The target is the SMI1/KNR4 family protein from Stutzerimonas nitrititolerans.

Target sequence: MNNWKYAKNNVTEVEIKEVESLSGFLLSDELKKVLIELNNGRPKNNLFDTKKAKGRVFEKLLSINKEDSENIFKTNESLSNQLPENMLALAADPFGNYICINKDQQAFLWLHETSELEATGKTMTGLIDSLYS

Starting minibinder: MEKKLTKAEKEIIERIDGRMAEDRALRFRLTKMIKAGSGDIAELRAERKETLEIMAVLFAIKEDIE

Modelled complex:
Amino acid sequence: MNNWKYAKNNVTEVEIKEVESLSGFLLSDELKKVLIELNNGRPKNNLFDTKKAKGRVFEKLLSINKEDSENIFKTNESLSNQLPENMLALAADPFGNYICINKDQQAFLWLHETSELEATGKTMTGLIDSLYS
Amino acid sequence: MEKKLTKAEKEIIERIDGRMAEDRALRFRLTKMIKAGSGDIAELRAERKETLEIMAVLFAIKEDIE
Repeated sequence: MNNWKYAKNNVTEVEIKEVESLSGFLLSDELKKVLIELNNGRPKNNLFDTKKAKGRVFEKLLSINKEDSENIFKTNESLSNQLPENMLALAADPFGNYICINKDQQAFLWLHETSELEATGKTMTGLIDSLYS
Repeated sequence: MEKKLTKAEKEIIERIDGRMAEDRALRFRLTKMIKAGSGDIAELRAERKETLEIMAVLFAIKEDIE
């Protein structure tokens, strides 16, 4: 069982619609529930694998609250010239990389040093459910 | 929350978070310089790697406290 720390219980469907406007695609109902429940959260079991590397770190979900310094809107705006089109950064690692989704909710790790995407082979909710320690 | 942090622990976490944010910004700047071919690329890559190593230690300390 995974525990999430510092989750903010202050997100509604209104904020989710703003995220969908930002990304240009709809989020699945499953993912919306996760984002509402775990906004800004930091998982205790926080490791995941990509197709290229084991033991990547899922540090936190980016906040959907615009007043927060590390919010999803500022983050994606700052990455707009670096991420492929139709990608949305939803989470961060501690090293400056981001866990992103495409329109099909598939999760990738974007590496800021090389601009490479590492596929996880999972949806974002599948990735979150598989986090290990 | 499963653990209630002391005032001292909260202060240490705040300092770690601040340094981590600075190091992430530094790594973004180094990445831009490396991609632009601006400066000594080998030195820039070494600094970027050293900064990552520092961040890994800081994150490990933060996890031990939290």

All structures and binding effects described here are predicted by computation, and none has been measured.

## Candidate 1

Mutating binder leucine 52 to lysine, in helix 2, is expected to enhance affinity. Lysine keeps leucine's packing against target Phe95, presumably through its hydrocarbon stem, although it comes near the like-charged target Arg56. The benefit may be indirect: binder Arg48 gains a salt bridge to target Glu113, and binder Phe28 and Thr31 now rest against target Gly96 and His112, respectively. This becomes the running best.

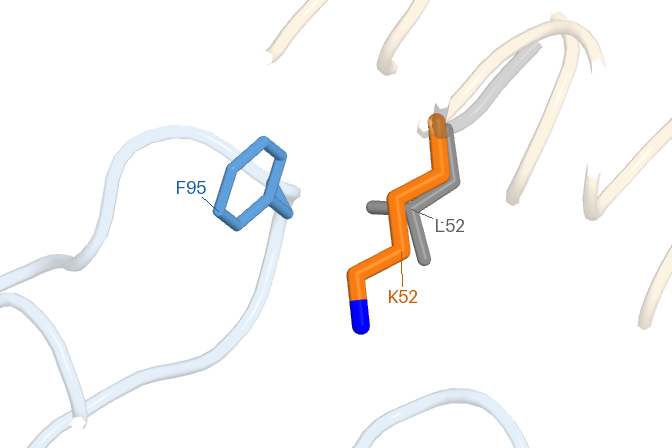
Leucine 52 to lysine beside target Phe95, with the old side chain in gray, the new one in orange and target residues in blue. Throughout, dashed lines are the polar contacts of just the one model drawn; a bond that most other predictions lack is treated as absent in the text.

## Candidate 2

With glutamate 2 to aspartate and glutamate 66 to aspartate, at the binder's two ends, predicted binding is improved. Position 2 trades a faint touch on target Lys5 and Tyr6 for one on Asn3. Asp66 keeps the hydrogen bond to target Tyr6, adds packing against it and makes a backbone hydrogen bond to Lys5. The shorter acid may fit this loop more snugly, though neither mutation is tested alone. Both carry forward.

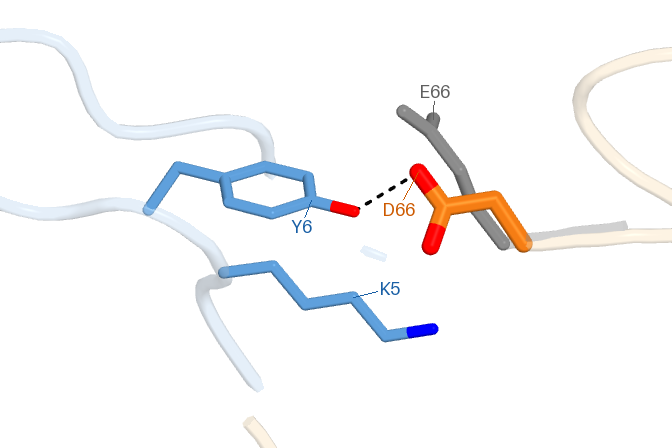
Glutamate 66 to aspartate, with target Lys5 and Tyr6.

## Candidate 3

Together, lysine 35 to arginine, methionine 55 to glutamine and glutamate 63 to phenylalanine are predicted to destabilize the complex severely. No reliable binding arrangement emerges. In the running best, Lys35 in helix 1 hydrogen-bonds to target Ser115, while in helix 2 Met55 lies against target Phe95 and Glu63 hydrogen-bonds to target Asn46. Glutamine is more polar than methionine, and a phenylalanine side chain cannot hydrogen-bond as glutamate does, but the cause cannot be singled out. None is kept.

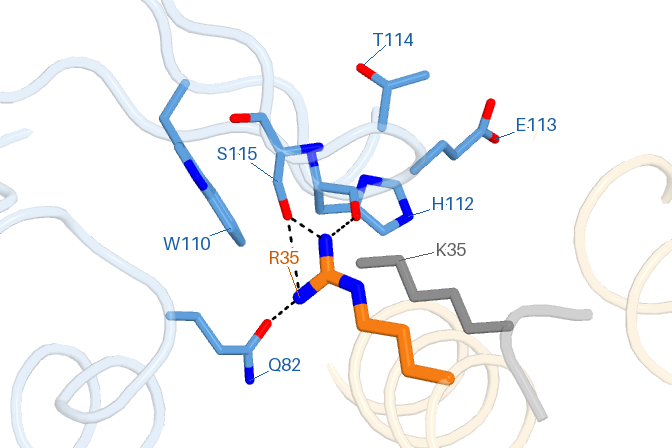
Lysine 35 to arginine, with target His112, Glu113 and Ser115 among the surrounding residues.

## Candidate 4

Phenylalanine 28 to isoleucine, arginine 48 to lysine and alanine 56 to serine are expected to reduce affinity greatly. In helix 1, Ile28 still meets target His112 but loses Gly96. In helix 2, Lys48 retains the salt bridge to target Glu113 without arginine's packing, and polar Ser56 only grazes target Phe95, which alanine sat against. Binder Asp66 also loses its backbone bond to target Lys5. New contacts with target Tyr6 and Glu70 apparently cannot offset these losses, and the running best stands.

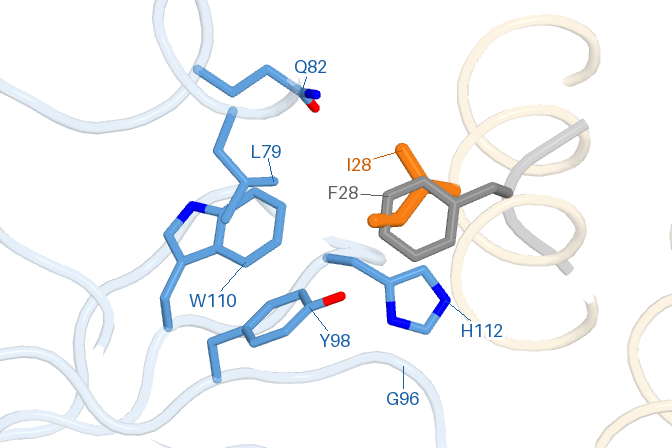
Phenylalanine 28 to isoleucine, with target Gly96, Tyr98, His112 and their neighbours.

## Candidate 5

Methionine 1 to valine with lysine 62 to glutamate is predicted to be very harmful. The model cannot place this binder with confidence. Met1, at the terminus, has no lasting target contact, and Lys62 in helix 2 lies near target Arg42. An acid might seem a better partner for that arginine, but target Glu59 is also nearby and could repel it. That remains a guess, and both mutations are dropped.

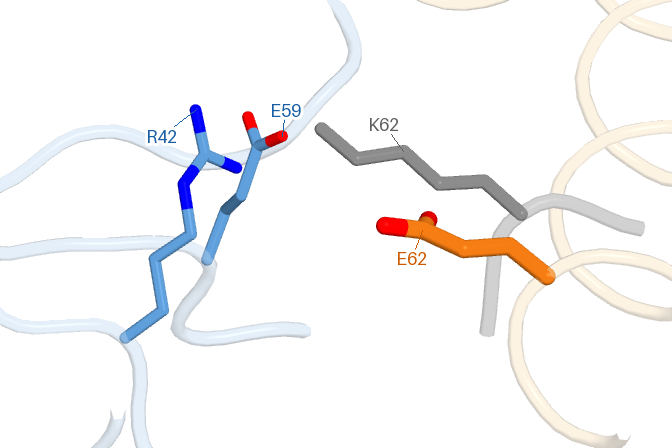
Lysine 62 to glutamate laid onto the earlier design's pose, with target Arg42 and Glu59.

## Candidate 6

Two helix 1 mutations, arginine 24 to lysine and methionine 33 to lysine, are expected to help. Arg24 forms a salt bridge with target Glu70 and lies against Phe95 and Gly96, whereas Lys24 only brushes Glu59, Glu70 and the loop from Asp93 to Gly96. Position 33 makes no stable contact in either form. The contacts do not explain the gain. The pair joins the running best.

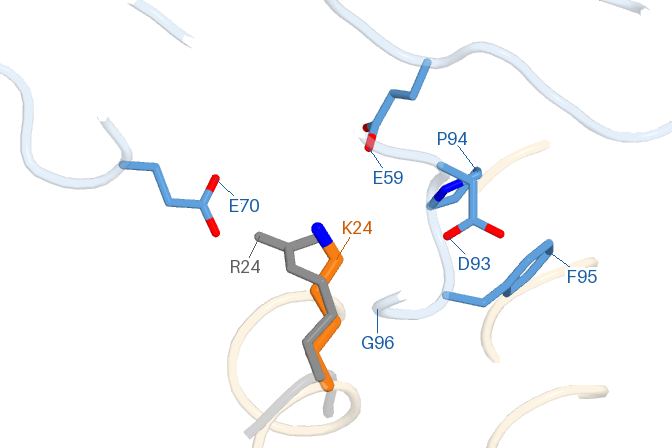
Arginine 24 to lysine, with target Glu59, Glu70 and Asp93 through Gly96.

## Candidate 7

Alanine 21 to leucine, alanine 42 to proline and lysine 62 to arginine are predicted to stabilize the complex. Leu21 in helix 1 reaches target Glu70, which alanine does not, while position 42 in helix 2 stays off the interface. Arg62 remains near target Arg42 but now packs against it, as flat arginine groups can despite sharing a charge.

Elsewhere, binder Asp17 gains a salt bridge to target Arg42, Lys24 hydrogen-bonds to the backbone of target Asp93, and Phe28 reaches target Leu79. Binder Lys52 is no longer close to target Arg56. The gain may be spread across these changes, and all three mutations are retained.

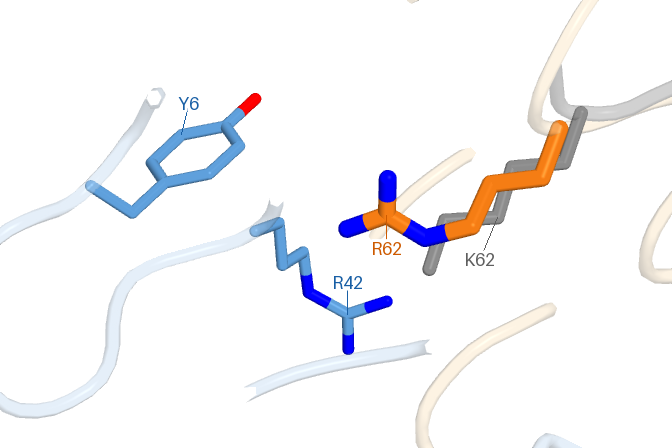
Lysine 62 to arginine, with target Tyr6 and Arg42.

## Candidate 8

After arginine 27 to alanine and methionine 55 to threonine, predicted binding is essentially unchanged. Arg27 in helix 1 hydrogen-bonds to the target Phe95 backbone, leans on His112 and forms a salt bridge with Glu113; alanine leaves only a light touch on His112. Thr55 keeps methionine's contact with target Phe95 and adds Pro94. Either Arg27 contributes less than its contacts suggest, or threonine compensates. The running best stays as it is.

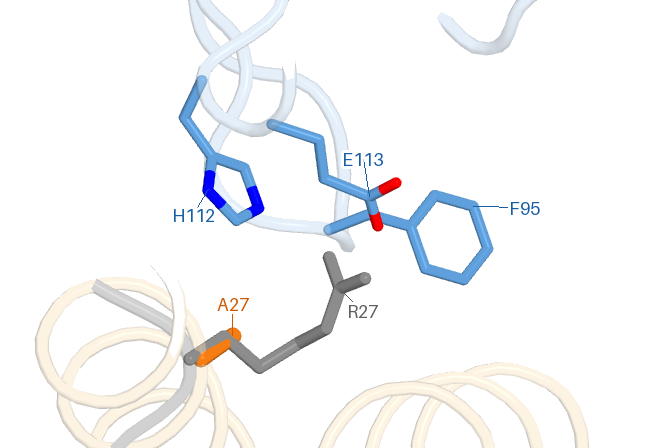
Arginine 27 to alanine, with target Phe95, His112 and Glu113.

## Candidate 9

Arginine 62 to tryptophan, on its own, is expected to hurt. Tryptophan removes the like-charge pairing with target Arg42, still packs on that residue and also reaches target Tyr6. These contacts look favorable and do not account for the loss. Arg62 stays.

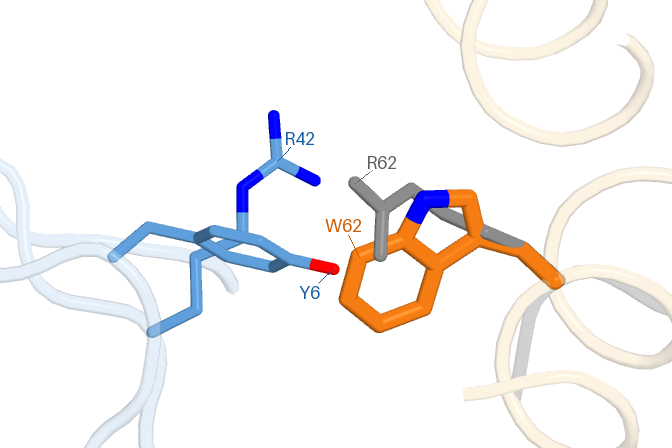
Arginine 62 to tryptophan, with target Tyr6 and Arg42.

## Candidate 10

Combining arginine 27 to alanine, phenylalanine 28 to arginine and serine 38 to glutamate is expected to enhance affinity. Ala27 again gives up arginine's contacts, and loop position 38 has no persistent target contact before or after. Phe28 packs on target Leu79, Gly96, Tyr98, Trp110 and His112. Arg28 keeps only Tyr98 and His112 but adds a hydrogen bond to Tyr98. A long side chain with a polar tip may suit these polar rings, although its contribution is not isolated. All three enter the running best.

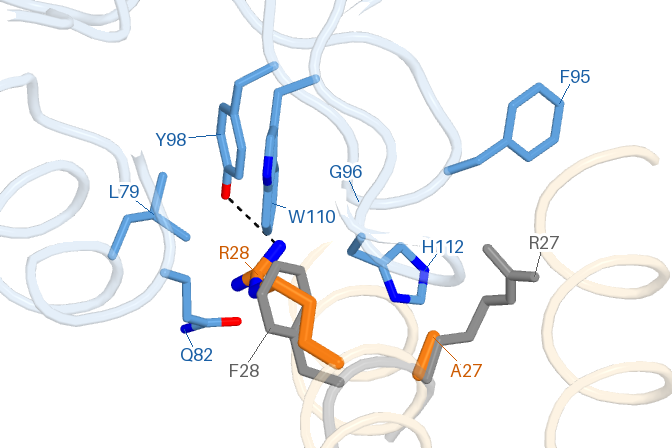
Phenylalanine 28 to arginine and arginine 27 to alanine, with target residues including Phe95, Tyr98 and His112.

## Candidate 11

With arginine 28 to tyrosine, lysine 35 to asparagine and methionine 55 to glutamate, predicted binding is sharply reduced. The complex has no dependable modelled structure. Tyrosine may not reproduce Arg28's bond to target Tyr98, and asparagine may be too short for Lys35's bonds to target Ser115 and the His112 backbone. Glutamate would also put a charge against target Phe95. Any of these could matter, and none is adopted.

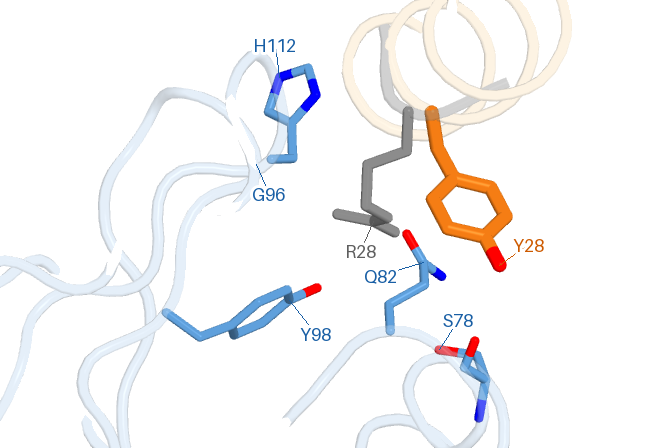
Arginine 28 to tyrosine laid onto the earlier design's pose, with target Gly96, Tyr98 and His112 among the residues drawn.

## Candidate 12

Alanine 27 to proline and arginine 28 to lysine are predicted to destabilize the complex strongly. Like alanine, Pro27 just skims target His112. Lys28 keeps the hydrogen bond to target Tyr98 but exchanges packing on Tyr98 and His112 for Gly96. Binder Lys52 gains packing and a salt bridge with target Glu113. Proline may strain helix 1, and lysine lacks arginine's flat face for lying against rings. The running best is unaltered.

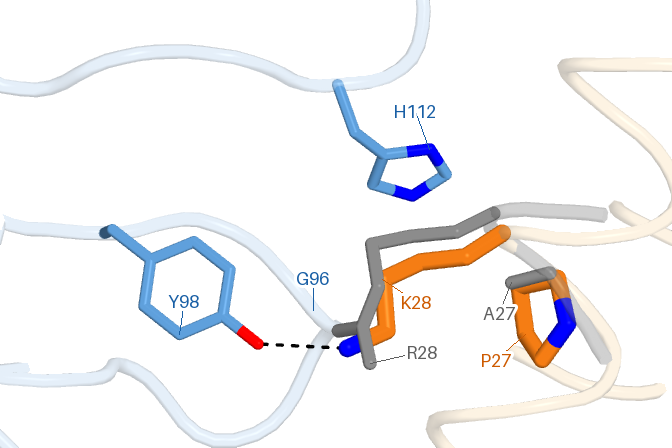
Arginine 28 to lysine and alanine 27 to proline, with target Gly96, Tyr98 and His112.

## Candidate 13

The pairing of alanine 27 to isoleucine with arginine 48 to glutamine is expected to reduce affinity. Ile27 adds packing on target Phe95 and His112. Neutral Gln48 still lies against target Glu113 but loses the salt bridge, and binder Lys52 forms one instead. That substitute may be weaker, or branched isoleucine may suit the helix less well than alanine. Neither mutation is kept.

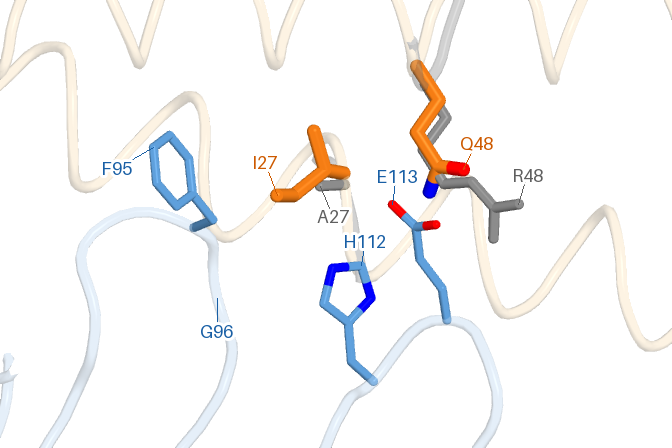
Arginine 48 to glutamine and alanine 27 to isoleucine, with target Phe95, Gly96, His112 and Glu113.

## Candidate 14

Leucine 21 to glutamate and lysine 35 to arginine are predicted to be harmful. The binder adopts a different pose. Glu21 loses leucine's contact with target Glu70, perhaps through repulsion between the acids. Arg35 leaves target His112 and Ser115 for a salt bridge with Glu70 and a hydrogen bond to Tyr98. Because the whole binder moves, these are more than local substitution effects. Leu21 and Lys35 remain.

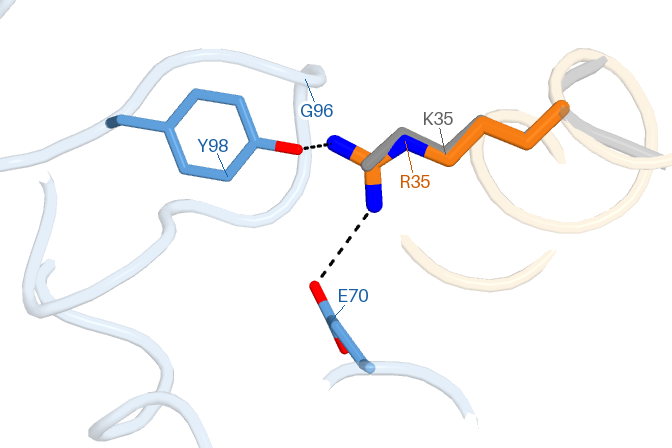
Lysine 35 to arginine, with the old binder laid onto the new pose beside target Glu70, Gly96 and Tyr98.

## Candidate 15

Aspartate 2 to leucine, alanine 27 to phenylalanine and phenylalanine 59 to leucine are expected to hurt considerably. Leu2 packs on target Asn3 and Lys44, and Phe27 on target Phe95, His112 and Glu113. In helix 2, the smaller Leu59 keeps target Pro94 and gains Phe95 but loses Val57 and Glu59. Binder Lys52 gains a salt bridge to target Glu113, while Arg28 and Arg48 stop packing on target Tyr98 and Glu113, respectively. Added bulk at 27 may displace its neighbours, and leucine may underfill the site at 59. All three are discarded.

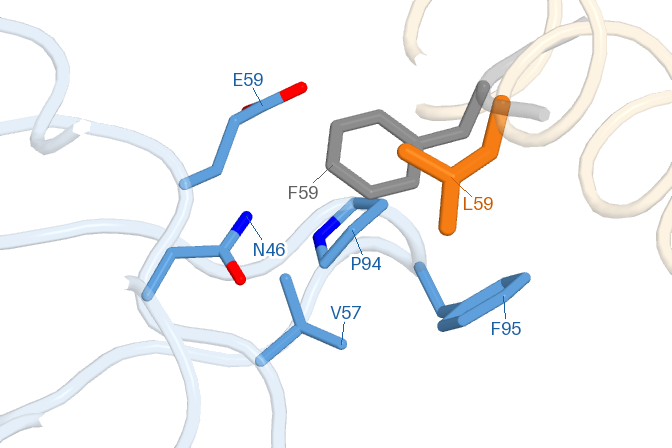
Phenylalanine 59 to leucine, with target Asn46, Val57, Glu59, Pro94 and Phe95.

## Candidate 16

With aspartate 17 to tyrosine, lysine 24 to leucine and aspartate 66 to glutamate, predicted binding is greatly reduced. No trustworthy pose is found. Tyrosine cannot replace Asp17's salt bridge to target Arg42. Leucine cannot make Lys24's salt bridges to target Glu59 and Glu70 or its hydrogen bond to the Asp93 backbone. Glu66 lengthens the residue that holds target Lys5 and Tyr6. The lost charge pairs are a plausible cause, and the running best stands.

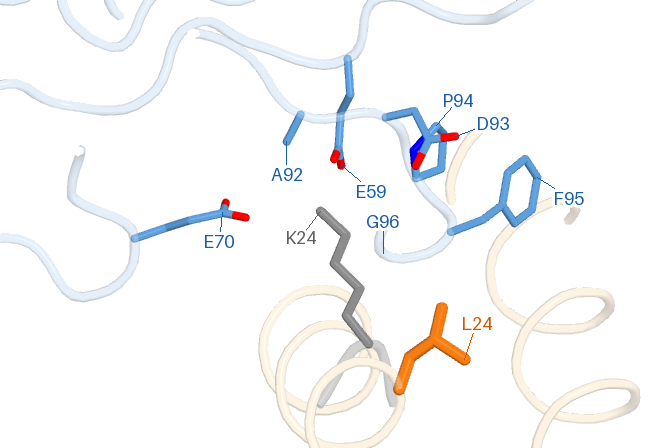
Lysine 24 to leucine laid onto the earlier design's pose, with target Glu59, Glu70 and Ala92 through Gly96.

## The best design and what the target favors

Candidate 10 is the best overall, with predicted binding far better than that of the starting minibinder and a confidently modelled interface.

Final sequence: MDKKLTKAEKEIIERIDGRMLEDKALARRLTKKIKAGEGDIPELRAERKETKEIMAVLFAIREDID

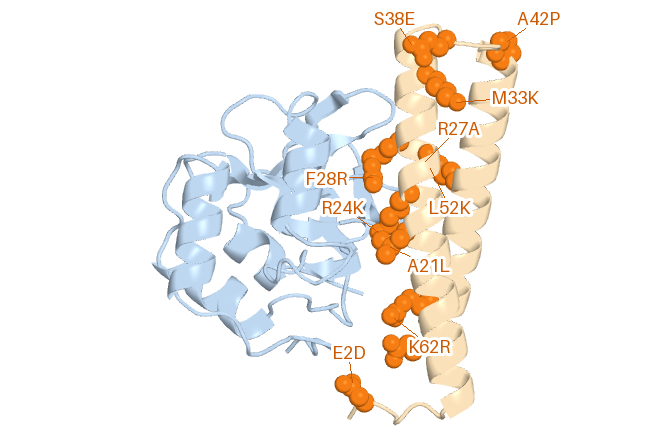
The final complex, with the target in pale blue, the binder in pale orange and side chains that differ from the start as orange spheres.

The predictions favor hydrocarbon packing around target Pro94 and Phe95, supplied by binder Met20, Met55, Ala56, the stem of Lys52 and Phe59, whose ring also covers target Val57 and Glu59. Threonine appears tolerable at 55 in the one pairing tried.

Around this core, they favor complementary charges and hydrogen bonds. Binder Lys24 bridges target Glu59 and Glu70, with Leu21 resting on the latter. Binder Arg28, Thr31, Lys35 and Arg48 engage target Tyr98, His112, Glu113 and Ser115, alongside a small alanine at binder position 27. At the other edge, binder Asp17 pairs with target Arg42, Arg62 packs against it, Glu63 bonds to target Asn46, and Asp66 holds target Lys5 and Tyr6.

The clearest substitution to avoid is tryptophan at 62, which is predicted to hurt by itself. Other warnings come from combined mutations and are less certain: proline or bulky hydrophobic residues at 27, glutamine or glutamate at 55, serine at 56, leucine at 59, acids at 21 or 62, and replacements for Asp17, Lys24, Arg28, Lys35 or Arg48. The predictions favor preserving this arrangement of packing and polar contacts over simply adding contact surface.